The target is an ACT domain-containing protein from the FCB group.

Target sequence: MQTSLVLTIIGDDRPGLVGTLSRVVADHGGSWQESQMARLAGKFAGILRAEVPQEQAAALQRALDELSADGLQVVVESSSDSDPNSTVDVTIELVGSDRPGIVRELSQALVDQRVNIEEIRTGTSEAPMSGGRLFTANLRIRLPVGVSTQQLQESLEGLANEIMVDITLDEQPTTAASPT

Starting binder: QIREVEEDIRMLEALIAALEAEIEEMEENGGDEEAEAGAAARARELRFLRRVYRFYLRKLRQLREEEARQ

This is the structural model for those sequences.
């Protein structure tokens, strides 16, 4: 009997964090499944789905709690979400002058279209010319039933004019890896 | 200011053209892994510069519309 757990982690970035976490999971008969983790601003953080024998879940949770003594905070949740049906992946890319509120305004426009953000990456850089700072965002989203890419593109173009950014929307045909 | 943005656009166009030429030269001369990796890195840079270019074009268009309204 297996149970599915979602783990969130955060700690100071140092070598061996994944090894430490994976060893604790494996010691309780668990299997590391999906995960997304990254280093940012001196921290290492992310999310992991693990499957573990039901009789080991409480012991695993206690062992994960003990990792706080090593500076690794782990929060354990049961899996409660189901992935919706397959849809077309859409990528949104944004460039503009760095200022507060761009992410808020973009995310509100997506919420108004009932679109959830699957992944978001943001950053800042120096503009090549005038010495200001640029803000960039790359989002991956999935379109819900009833929302066309054209409809979303028109809404995002309106937003781009309103908040003075460039927004590009790309529809991904099948997968991230193209054959040949 | 409109003039500064126009100058930035001209410099972006020059940077883009130079990078396009660099990539074309790499593809004519290359065939090894180092040449292909270098061309891929330049292609990523070109894609970014083109996005910045479109942003500056939008910025210029809006500044001109605001000036015409005054």

Every structure and outcome here is a computed prediction, untested by experiment.

## Mutant 1

What consequence do L15F, R51E, V52A and F55M have for predicted binding?

Result: It becomes far weaker, and the complex cannot be reliably modelled. In the starting binder, helix 1's L15 touches target M129, while helix 2's V52 and F55 cover strand residues including L134. Binder R51 pairs with target E93, which glutamate would probably repel.

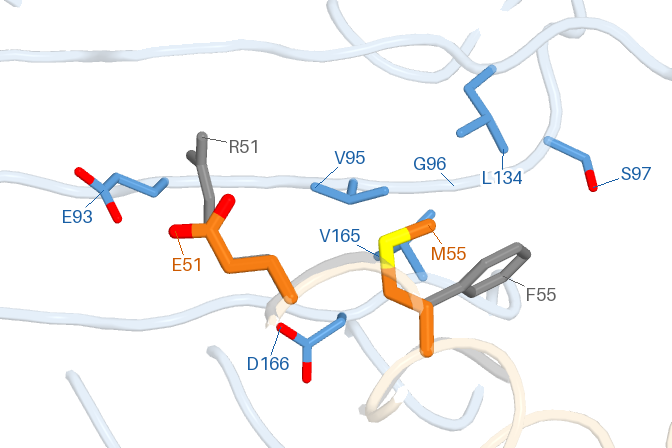
F55M and R51E overlaid on the earlier pose near target E93 and V95, with old side chains gray, new ones orange and target residues blue. Dashes in these pictures mark polar contacts in a single prediction; the description keeps to bonds found in a majority of the models.

## Mutant 2

What would you expect from L12T and R54Y?

Result: Expect weaker binding, with an uncertain pose. Threonine offers target M129 less hydrophobic surface than leucine, and tyrosine cannot reproduce binder R54's salt bridge to target D166.

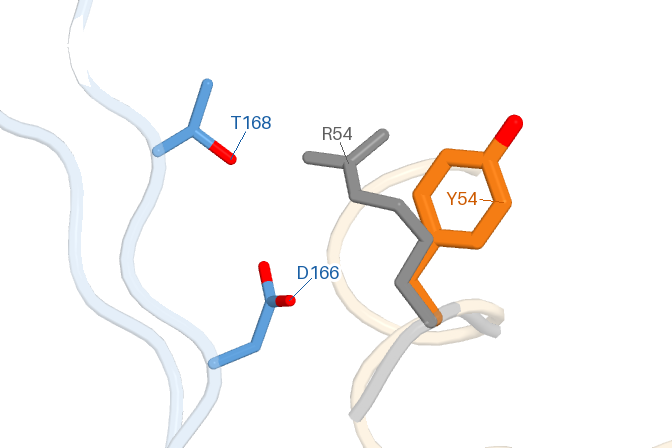
R54Y beside target D166 and T168.

## Mutant 3

How would you describe the predicted impact of D8Q and R51S on binding?

Result: Negative, most likely. The binder gives up D8, which touches target M129, and R51's salt bridge to target E93. No dependable pose shows what replaces them.

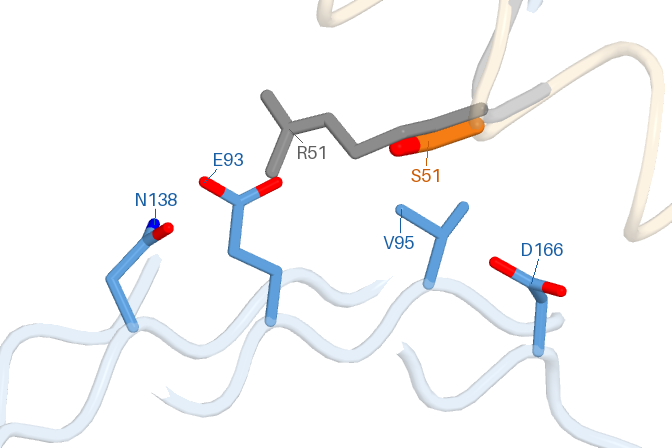
R51S near target E93, V95 and D166.

## Mutant 4

Do F55L and Q62V, both on helix 2, improve predicted affinity?

Result: Yes, and this becomes the running best. Leucine covers less than phenylalanine but keeps target G96 and V165. Valine still touches target M164, losing glutamine's hydrogen bond to the N161 backbone. Binder K59 gains a hydrogen bond to target S97, so the smaller side chains may let the helix settle differently.

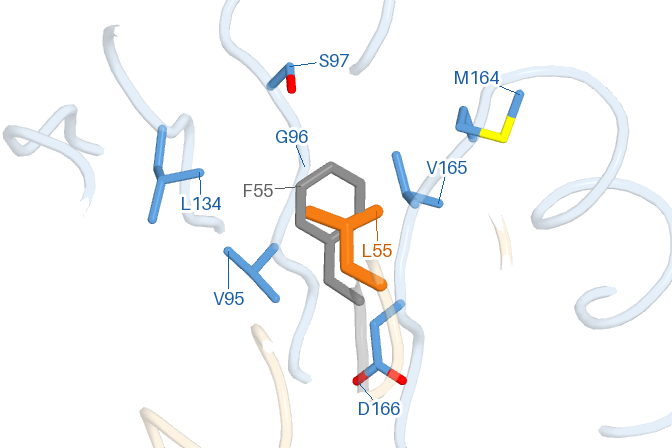
F55L among target V95, G96 and V165.

## Mutant 5

Is predicted binding gained or reduced with R47K and L49Y?

Result: Neither; it is about unchanged, so both swaps are dropped. Lysine only grazes target E93, where arginine forms a salt bridge. Tyrosine rests on target P128 as leucine does, and binder V52 gains contact with P128 and M129, perhaps compensating.

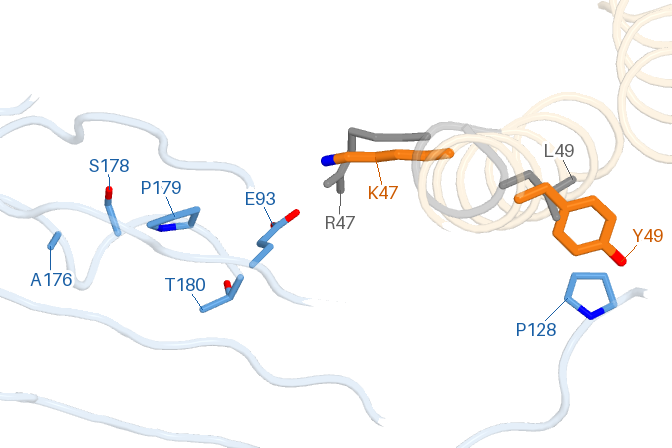
R47K and L49Y near target E93 and P128.

## Mutant 6

What do M11E and V62R do to predicted binding?

Result: It becomes stronger, and both swaps join the running best. On helix 1, glutamate touches target M129 as methionine did. Arginine, long and polar, keeps target M164 and restores position 62's hydrogen bond to the N161 backbone. That may help, although binder R61 loses its own bond to N161.

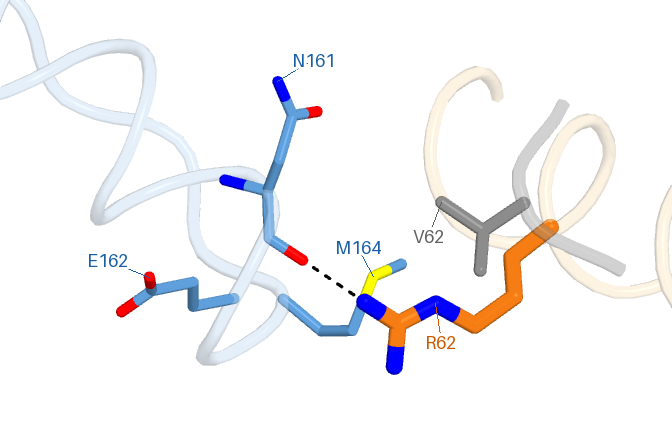
V62R beside target N161 and M164.

## Mutant 7

What would you expect from R51M, V52D, R54Y and L55M?

Result: Expect much weaker binding, with no trustworthy pose. Helix 2 loses the arginines that pair with target E93 and D166, and aspartate brings charge where valine meets hydrophobic target L134. The separate effects, including L55M's, are unknown.

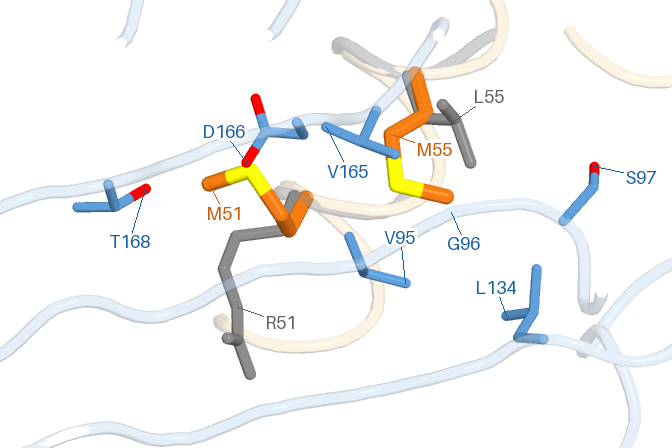
R51M and L55M overlaid on the earlier pose near target V95, G96 and D166.

## Mutant 8

What is the predicted impact of D8Q, E24A, F48Y and R51S on binding?

Result: Positive, most likely, and all four enter the running best. Binder Q8 and E11 now hydrogen-bond to target S130. Position 48 leaves target L134 and T136 for P128, and the tyrosine can use its hydroxyl to bond with S125. Serine 51 trades arginine's E93 salt bridge for a hydrogen bond to target D166. Position 24 has no lasting contact before or after.

D8Q and R51S fared worse in mutant 3, so their effect seems to depend on the surrounding sequence.

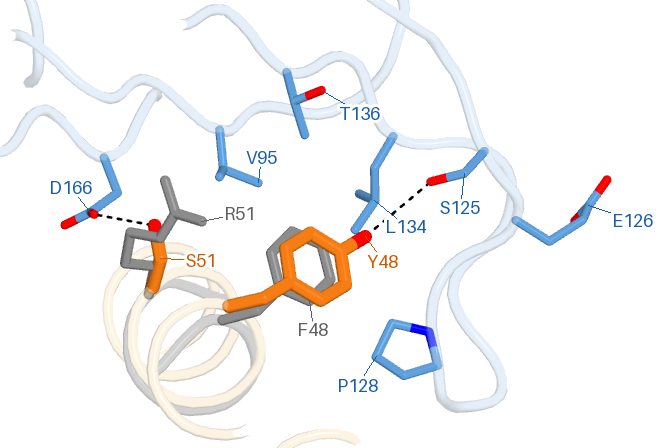
F48Y and R51S near target S125, P128 and D166.

## Mutant 9

Do E11L and L15G give better predicted affinity than the running best?

Result: No, poorer. Leucine still touches target M129 but cannot make glutamate's hydrogen bonds to S130, and binder Q8 also leaves S130. Glycine abandons L15's contact with target P128 and may loosen helix 1.

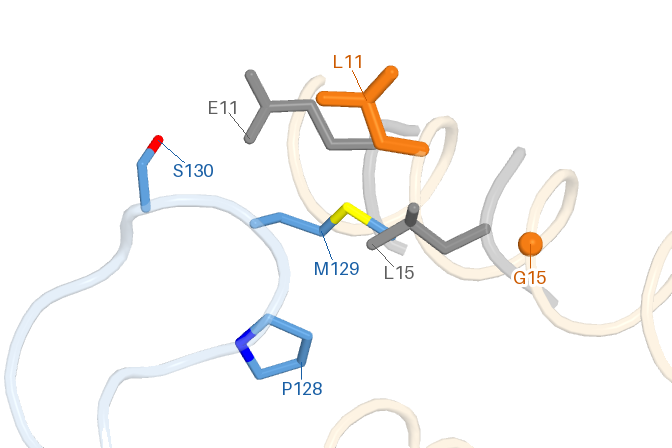
E11L and L15G beside target P128, M129 and S130.

## Mutant 10

Is predicted binding gained or reduced with Q8V, E11D, L55V and K59L?

Result: Greatly reduced. Valine 8 and the shorter aspartate 11 both lose the hydrogen bonds to target S130. On helix 2, valine 55 loses target G96 and V165 while picking up D166, and leucine 59 cannot make lysine's bond to target S97.

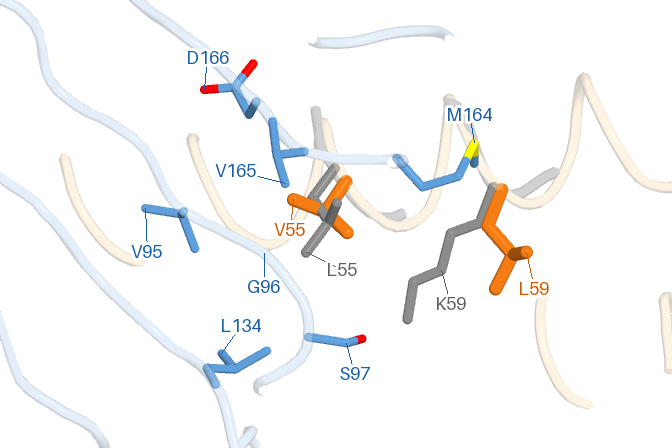
L55V and K59L near target V95, S97 and M164.

## Mutant 11

What consequence do E11K, Y48V, R54Q and R62T have for predicted binding?

Result: It becomes far weaker, and the binder's placement is uncertain. The replaced residues hydrogen-bond to target S130, S125, T168 and N161, respectively. The swaps also reverse position 11's charge and remove the positive partner of target D166.

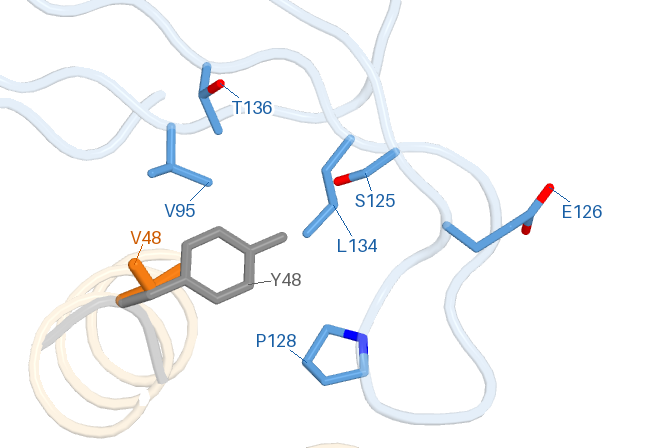
Y48V overlaid on the earlier pose near target S125 and P128.

## Mutant 12

What would you expect from L49I and R54I?

Result: Expect much weaker binding, without a reliable pose. Isoleucine reshapes the side chain facing target P128. At binder position 54, it can neither pair with target D166 nor hydrogen-bond to T168, plausibly the greater loss.

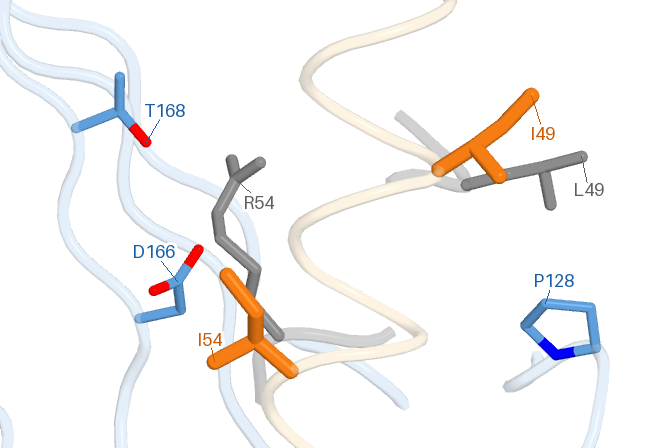
R54I and L49I near target P128, D166 and T168.

## Mutant 13

How would you describe the predicted impact of Q8F and R47K on binding?

Result: Negative, most likely. Lysine keeps the salt bridge to target E93 this time. Phenylalanine lies against target P128 and M129, but binder positions 8 and 11 lose their hydrogen bonds to S130. Hydrophobic contact seems a poor substitute here.

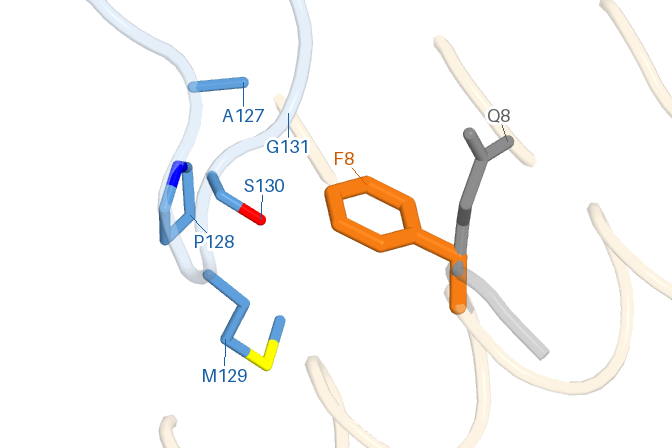
Q8F beside target P128, M129 and S130.

## Mutant 14

Do E11Y and R54K improve predicted affinity over the running best?

Result: No, it is far poorer. Lysine preserves arginine's links to target D166 and T168, so those contacts do not explain the drop. Bulky tyrosine meets target P128 and M129, while binder positions 8 and 11 both release S130, a likelier cause.

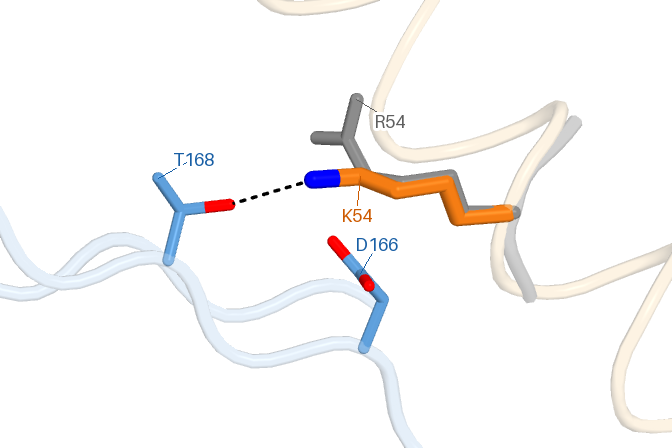
R54K beside target D166 and T168.

## Mutant 15

Is predicted binding gained or reduced with Q8V, E11Q, L12V and K59T?

Result: Sharply reduced. Neither valine 8 nor glutamine 11 bonds to target S130, hinting that glutamate's charge matters. Valine 12 shifts from target M129 to P128, which binder Y48 and L49 lose. The short threonine 59 loses target S97 and scarcely reaches M164.

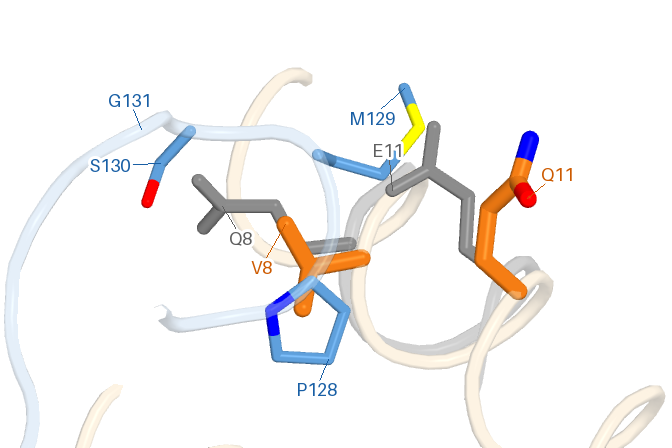
E11Q and Q8V beside target P128, M129 and S130.

## Mutant 16

What do Q8R and L49F do to predicted binding?

Result: It becomes far weaker. Phenylalanine keeps leucine's contact with target P128. The longer arginine bonds to the backbone of target M129 instead of S130, and binder E11 loses S130 too, suggesting a shifted fit along this loop.

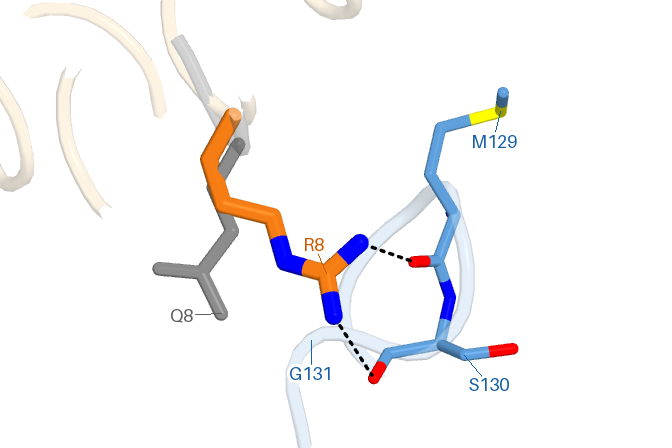
Q8R beside target M129, S130 and G131.

## Mutant 17

What would you expect from Q8G, V52F, K59N and R62Y?

Result: Expect much weaker binding, with the pose unresolved. Phenylalanine may crowd valine's space against target P128 and L134. The other swaps replace the binder's hydrogen-bond partners for target S130, S97 and N161.

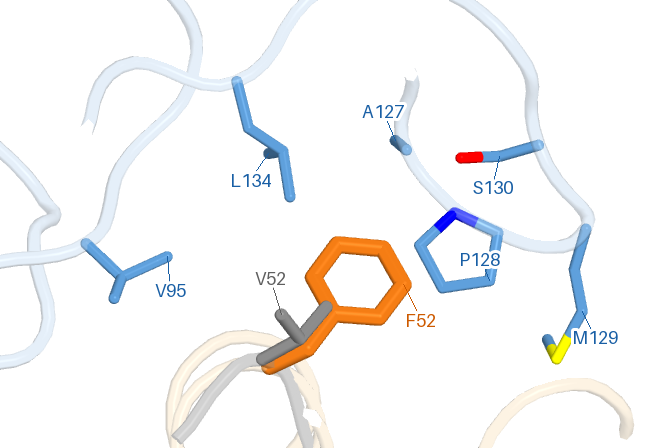
V52F near target P128 and L134.

## Mutant 18

What is the predicted impact of R47Q and Y56R on binding?

Result: Strongly negative, most likely. Neutral glutamine turns the salt bridge to target E93 into a hydrogen bond. Arginine keeps tyrosine's bond to the target G131 backbone but loses the ring's contact with M129. Binder Q8 and E11 also lose their bonds to the S130 backbone.

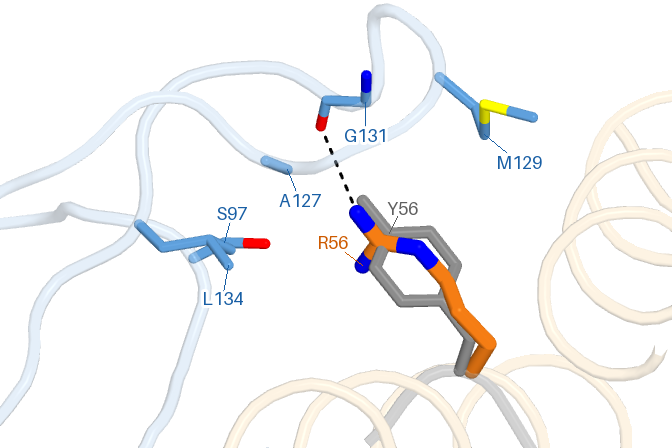
Y56R near target M129 and G131.

## What the predictions favor

The best design overall is mutant 8, carrying D8Q, M11E, E24A, F48Y, R51S, F55L and Q62R. It has a confidently modelled interface and far better predicted binding than the start.

Final binder: QIREVEEQIRELEALIAALEAEIAEMEENGGDEEAEAGAAARARELRYLRSVYRLYLRKLRRLREEEARQ

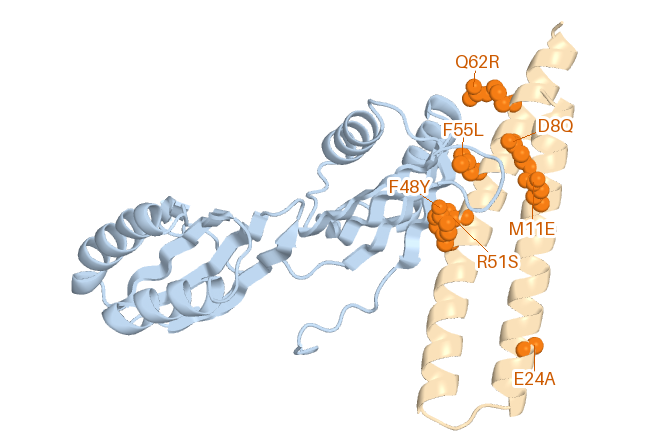
The final complex, with the target pale blue, the binder pale orange and changed side chains as orange spheres.

At the target's P128–G131 loop, the predictions favor polar binder residues Q8 and E11 bonding to S130. Hydrophobic L12, L15 and L49 rest on P128 or M129, while Y48 and Y56 combine ring contact with hydrogen bonds to target S125 and G131.

Against the target's strands, they favor modest hydrophobic side chains at binder 52 and 55, and a small polar S51 by target D166. Around these sit long, positive side chains: binder R47 for target E93, R54 for D166, K59 for S97, R62 for N161, and the never-swapped R58 for E157.

The predictions disfavor disturbing the S130 hydrogen bonds, replacing R54, shortening K59, or putting charge or bulk at position 52. Because swaps always come in groups, each preference remains an inference.